# Mutating a minibinder against complement C1q-like protein 4

The target was complement C1q-like protein 4 from oysters (Ostreidae).

Target sequence, possibly a single domain of the protein: MSGRPKRERQERLLIQEIPTSSAVVAFYAYMSTDLPANVATPHHVLIFDAVRTNIGNAYHSSTGVFIAPETGVYVFIWSFLNGASAYHSTQLMVNTAEWGIVHAHSSSISYMQSTGVVVVHVNKGDDVFVKTSDSSNGNVISNMYGRTMFAG

Starting minibinder: MSKEEKREAIRRALRSFIRAFEEALKSPDPERALEELEIAYRVFRRYLAPLADDDELRKAFRRFDRRAKRLIREVAESV

Modelled complex:
């Protein structure tokens, strides 16, 4: 164990030297405004333009893409809110691979929100983003009553 | 979904991405704009361009590809 010359012997001991959580990479962003129906169409890469947290500067709000600065296990969370009568399936992508997909279909008088969570091993330099699938129609809501968001 | 419906969806996705690419150009900081444009171009090349499965889509994607490369070069020269 590099950096612990005094202790590969124990159990850890546990108390005397605690590995630091040296590099925190985390982001949280949401859409600042609704996404109109003529934009929220199939195969659209969702862009979360309002960045509230971007530790490590790995989330790129112009494109909606997180680029992993280090290999490791990440937790990605995304949530989207449909307008009335809208339906969407949205996919969490790592490069070209789908790691998660969630769906919401709103009634004519209600908004519906669906949230996905993925725990996934990514390599340094991998692209992680959210996109709409073939099943996608209607507007996406993001306002003071509910945000469409992406975090990791 | 029919093949024609799928093609139209892909055209819409390209148009939406072009708008996002053009918003990155509005950054007041040329070095930041360049970084974001290069990432946007990477996203287009890797995840959108492969969706072009007919000659009309490929032509539209090549036109945007040339435009994007020109714009990135122009911003890079202003840094």

All structures and changes in binding described here were computed, and none was measured in the lab.

## Helix 2 along target H60, T63 and D127

Trial 1 made the mutation A40G in the starting design, which served as the first template (the best design so far). Binder A40, on helix 2, only grazed target T63. Introduced into the template, A40G produced essentially no change in predicted binding and was not kept. Glycine grazed T63 too, suggesting that the alanine methyl group contributed little.

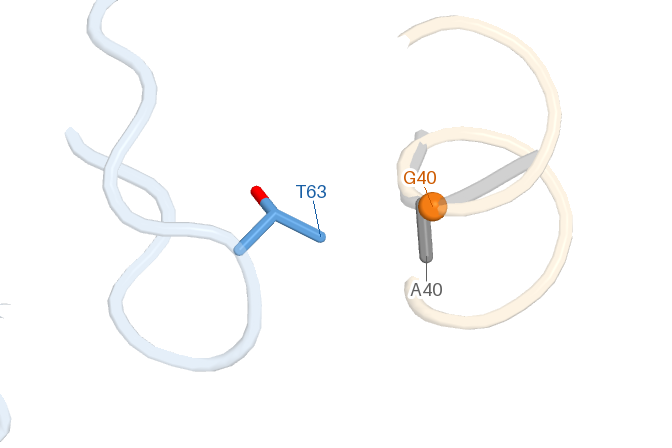
Binder A40G beside target T63, with the old side chain in gray, the new one in orange and target residues in blue. Each close-up shows one of several predicted models, with close polar atoms joined by dashes; only those that persist from model to model count as bonds in the text.

Trial 2 tested I39T, replacing an isoleucine that rested against target H60 and I67. Bearing this mutation, the binder was predicted to bind less strongly, so I39 stayed. The variant could not be placed reliably on the target. Threonine is branched like isoleucine but shorter and more polar, so it probably covered this patch less well.

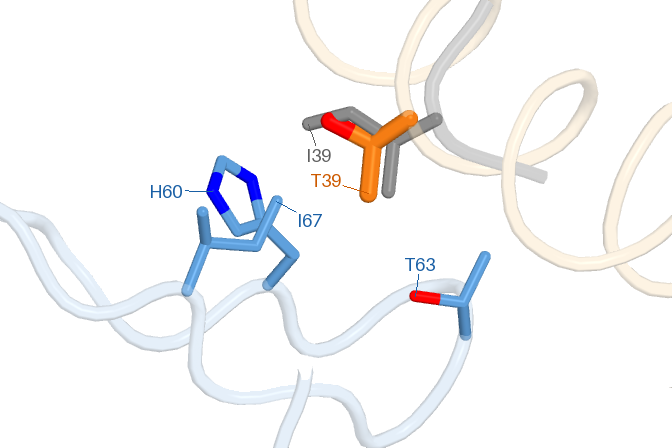
Binder I39T with target H60, T63 and I67.

Trial 3 returned to the alanine that brushed target T63, with A40V. Predicted binding after this mutation was weaker, and the template was unchanged. No dependable pose emerged, but since glycine had been tolerated, the bulk of a branched side chain was a plausible cause.

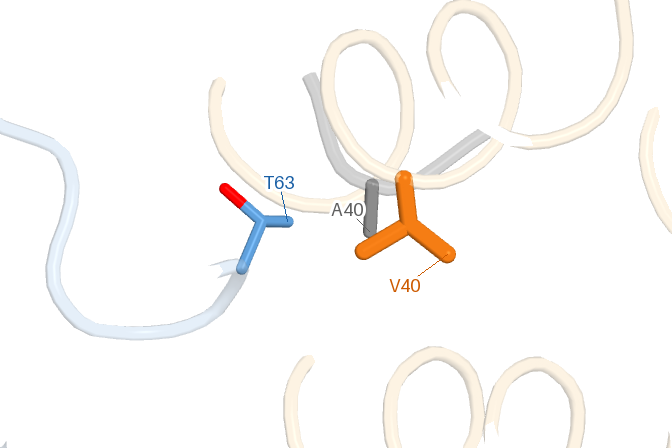
Binder A40V beside target T63.

Trial 4 made R46K, at an arginine that formed a salt bridge with target D127. With lysine swapped in, the design ended up binding much like the template in the prediction, and R46 was retained. K46 formed the same bridge, so the positive charge seemed to matter more than the group carrying it.

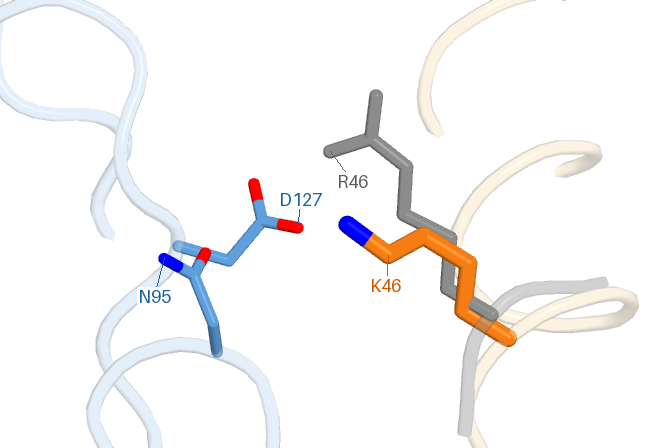
Binder R46K with target N95 and D127.

Trial 5 combined I39N and A40S, putting polar residues where the binder lay against target H60 and I67 and skimmed T63. Per the model, binding moved downward relative to the template, and neither mutation was kept. The binder's placement was uncertain, and this trial alone could not divide the loss between the two.

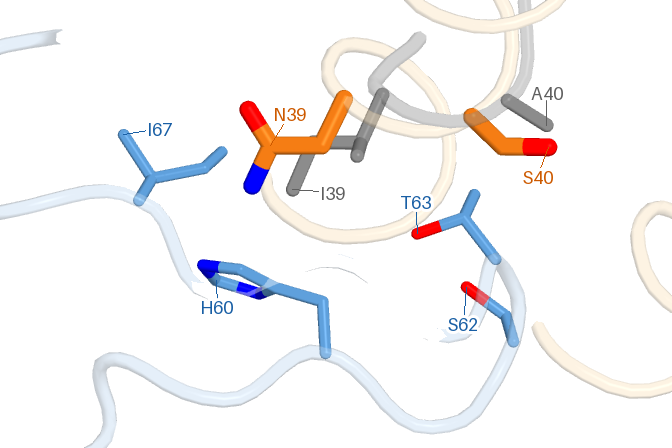
Binder I39N and A40S with target H60, S62, T63 and I67.

Trial 6 tested I39N alone, again removing the isoleucine from target H60 and I67. Once the binder acquired this mutation, the complex was expected to be less stable, and the template stood. There was again no reliable pose, but the loss evidently did not require A40S. Together with I39T, this suggested that the patch preferred a nonpolar partner, since burying a polar group costs its hydrogen bonds to water.

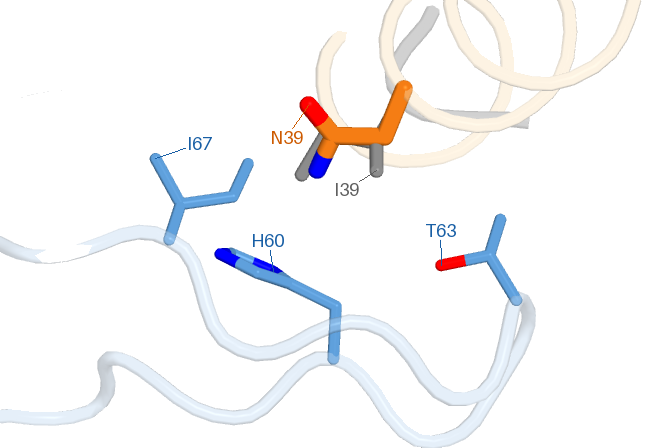
Binder I39N with target H60, T63 and I67.

## Hydrogen bonds to target H60 and D127

Trial 7 paired E36L with Y47K, both on helix 2. Binder E36 hydrogen-bonded to target H60, while Y47 lay against target N95, T96, D127 and F129 and hydrogen-bonded to D127. Introduced together, the mutations produced a loss in predicted binding and were dropped. The model found no convincing arrangement for the complex. Leucine cannot replace a side-chain hydrogen bond and lysine lacks a broad ring, so either could have been responsible.

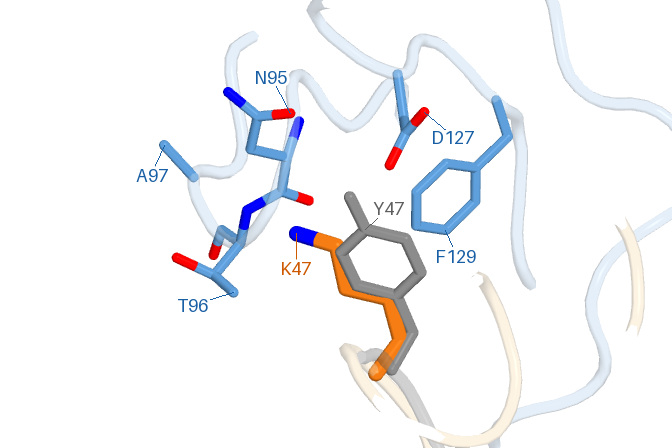
Binder Y47K, laid onto the earlier design's pose, with target N95, T96, A97, D127 and F129.

Trial 8 made Y47F, keeping the ring that lay near target F129 but removing the hydroxyl that could bond to D127. Bearing phenylalanine, the binder was modelled as binding less strongly, and Y47 stayed. Its pose was too uncertain to read contacts from. Because only the hydroxyl differed, the site appeared to need a hydrogen-bonding group as well as packing.

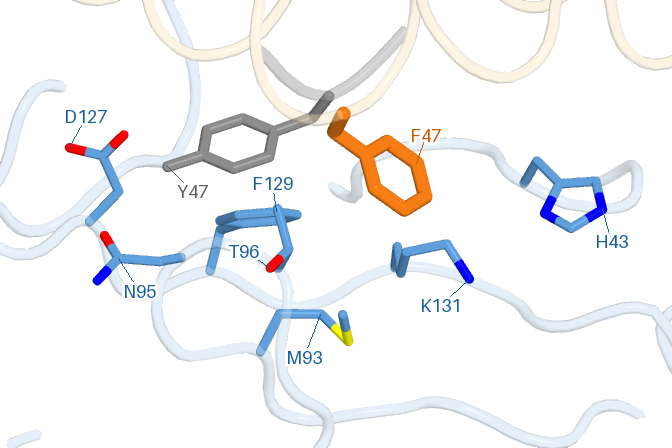
Binder Y47F with target H43, M93, N95, T96, D127, F129 and K131.

Trial 9 tested E36N, at the glutamate bonded to target H60. Computed binding after the mutation was about the same, and the template kept E36. N36 instead touched and hydrogen-bonded to target S62, so one polar contact with this loop may have compensated for another.

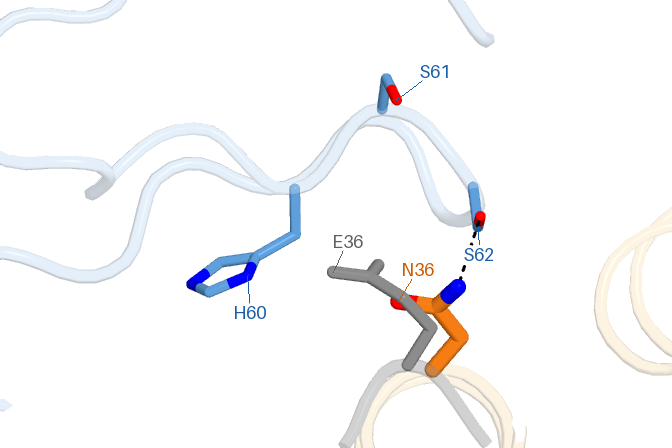
Binder E36N with target H60, S61 and S62.

## Helix 1 and the target's loops

Trial 10 made A20K on helix 1, where the alanine only just reached target S62. With lysine swapped in, predicted binding ended up level with the template's, and the mutation was not adopted. K20 settled against target I47, but binder E36 lost its hydrogen bond to target H60. The gain and loss may have cancelled.

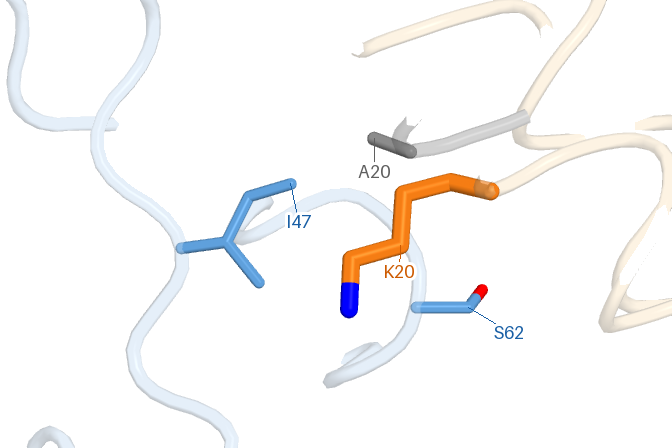
Binder A20K with target I47 and S62.

Trial 11 combined R12N on helix 1 with F44Y on helix 2. Binder R12 made glancing contact with target T41, and F44 had no consistent contact with the target. Per the model, binding moved upward, and the double mutant became the template. N12 lightly brushed target N38 and T41, while Y44 still had no regular partner. These contacts did not explain the gain, and neither mutation could be credited alone.

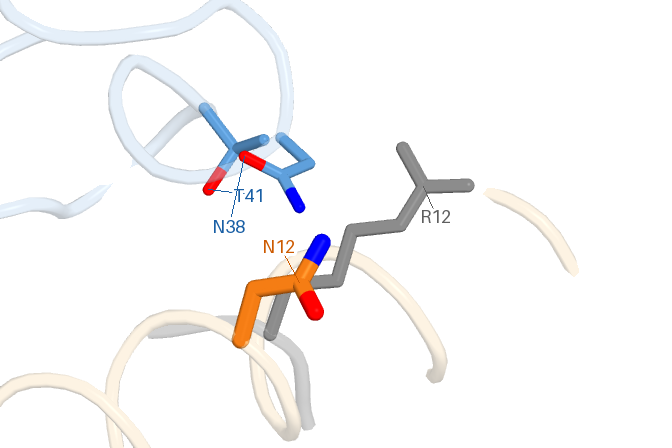
Binder R12N with target N38 and T41.

## The strand carrying target D127, F129 and K131

Trial 12 made Y47E in the new template, replacing the tyrosine that covered target N95, T96, D127 and F129 and hydrogen-bonded to D127. Once the binder acquired glutamate, the complex was predicted to be far more stable, and Y47E was carried forward.

The binder shifted on the target. E47 formed a salt bridge with target K131, lay against F129 and K131, and hydrogen-bonded to H43, including through the backbone. Binder M1 also gained contact with target H43 and D134, and binder E5 with target P42. Glutamate apparently supplied the polar tip that phenylalanine had lacked and added a charge complementary to K131, though the new pose may have contributed too.

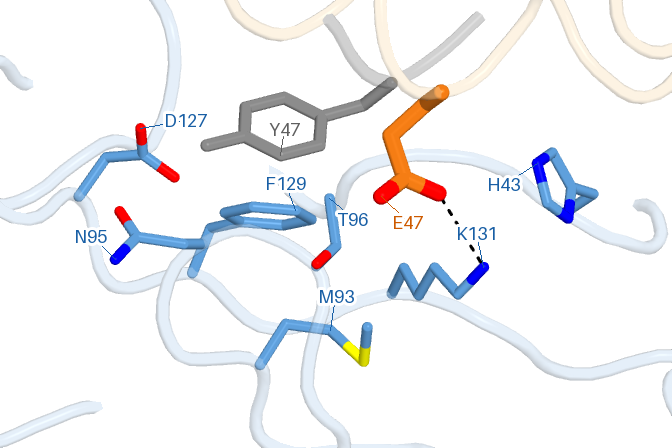
Binder Y47E with target H43, M93, N95, T96, D127, F129 and K131.

## The N57 to T63 loop and the body of the binder

Trial 13 combined R32F and A40M on helix 2. In the current template, binder R32 leaned on target N57 and hydrogen-bonded to its backbone, while A40 sat against target T63. Introduced into the template, the pair produced a large loss in predicted binding and was discarded.

F32 made no lasting contact, whereas M40 still met T63, as binder I39 now did. Binder E5 left target P42, and binder N12 and Y44 lost hydrogen bonds that they had by then formed to the backbones of target N38 and T63, respectively. Losing arginine's hydrogen bond, crowding by methionine, or both might have unsettled the interface.

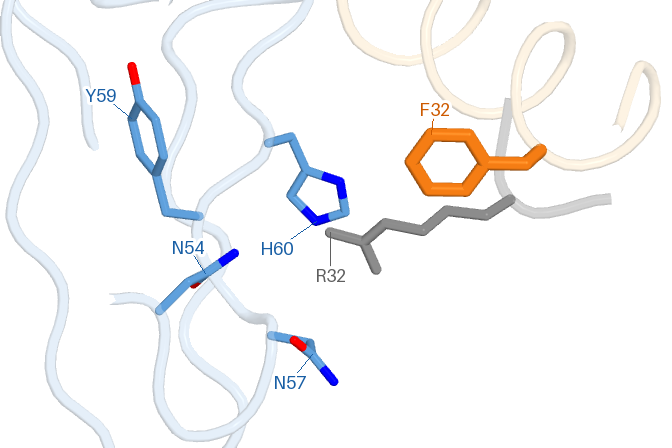
Binder R32F with target N54, N57, Y59 and H60.

Trial 14 tested F17E, at a helix 1 residue with no persistent target contact. Predicted binding after this mutation was far weaker, so F17 stayed. E17 did not engage the target either. Although binder I39 gained contact with target T63, binder R46 lost its hydrogen bond to the backbone of target N95, and E47 lost its bonds to target H43. The effect was probably indirect: phenylalanine may have helped hold the helices in position, a job that suits a charged residue poorly.

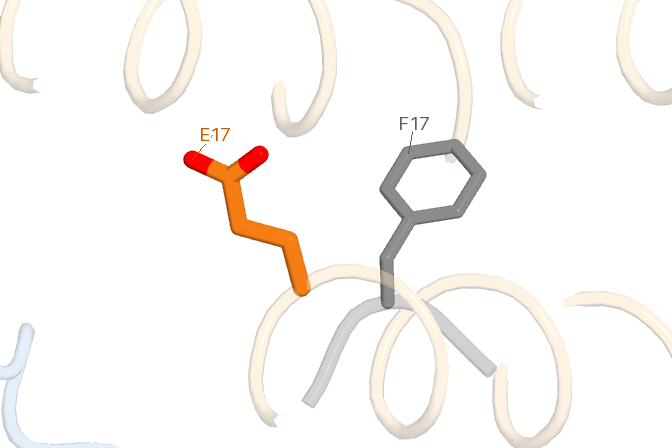
Binder F17E, with no target residue close enough to be drawn.

## Around target H43 and H60

Trial 15 made E47I, replacing the glutamate that bonded to target H43, rested on F129 and paired with K131. Bearing isoleucine, the binder was predicted to bind far less strongly, and E47 was retained. Binder I47 still touched F129 and K131 but made neither the hydrogen bonds nor the salt bridge. Binder E5, E8 and A40 parted from target P42, T41 and T63, respectively, while I39 gained contact with T63. As with Y47F, nonpolar packing alone seemed insufficient here.

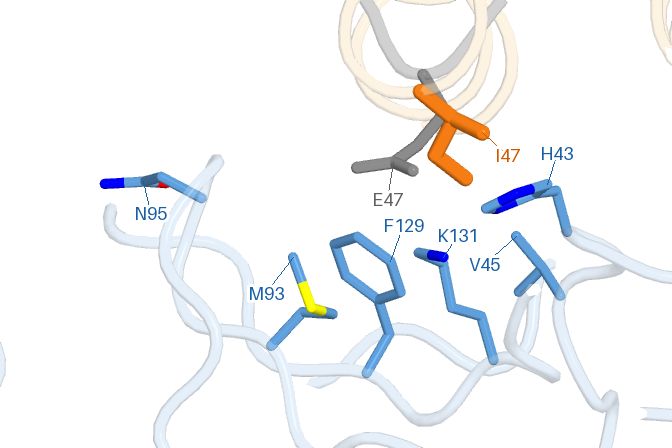
Binder E47I with target H43, V45, M93, N95, F129 and K131.

Trial 16 tested E36D. In this template, binder E36 lay against target H60 and hydrogen-bonded to S62. With aspartate swapped in, the design ended up a far stronger binder in the prediction and became the template. D36 hydrogen-bonded to H60, and binder R32 and E35 both gained contact with that histidine.

Aspartate keeps the charge on a chain one carbon shorter, which may have let the helix close around H60. The similarly short asparagine had been neutral in trial 9, hinting that charge also mattered, although that test used an earlier template.

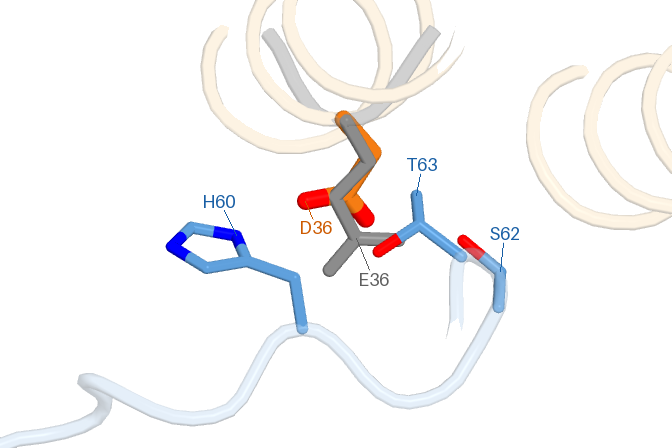
Binder E36D with target H60, S62 and T63.

## The whole interface

The best design came from trial 16 and carried R12N, E36D, F44Y and Y47E. It was predicted to bind far better than the starting design, with a confidently modelled interface.

Final sequence: MSKEEKREAIRNALRSFIRAFEEALKSPDPERALEDLEIAYRVYRRELAPLADDDELRKAFRRFDRRAKRLIREVAESV

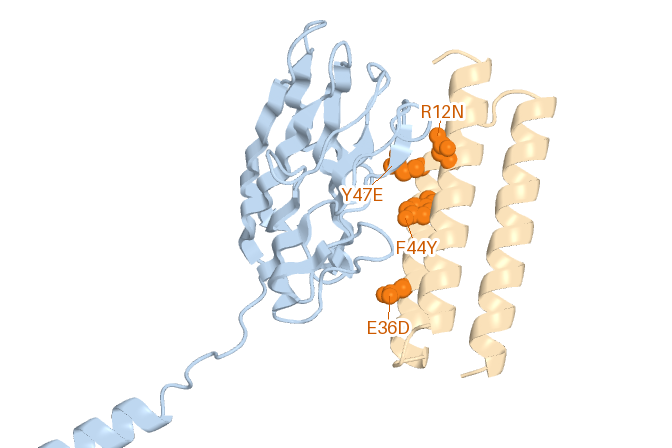
The final complex, with the target in pale blue, the binder in pale orange and side chains that differ from the start as orange spheres.

The predictions favored a helix 2 with a nonpolar middle flanked by polar anchors. Binder I39 covered target H60, V65 and I67, and V43 met target V65, D127 and F129. On one side, a short acid at binder position 36 joined R32 and E35 around target H60. On the other, glutamate at 47 engaged target H43 and K131. Positive side chains at 42 and 46 paired with target D127, with lysine tolerated at 46 in the starting design.

The predictions also favored binder N12 and Y44, tested only together, which in the final model hydrogen-bonded to target N38 and T41 and to target T63, respectively. A small residue at binder position 40 and the phenylalanine at 17 appeared worth keeping. The computed results argued against small polar residues at 39, valine at 40, purely nonpolar side chains at 47 and an acid at 17, and against the pairs E36L with Y47K and R32F with A40M.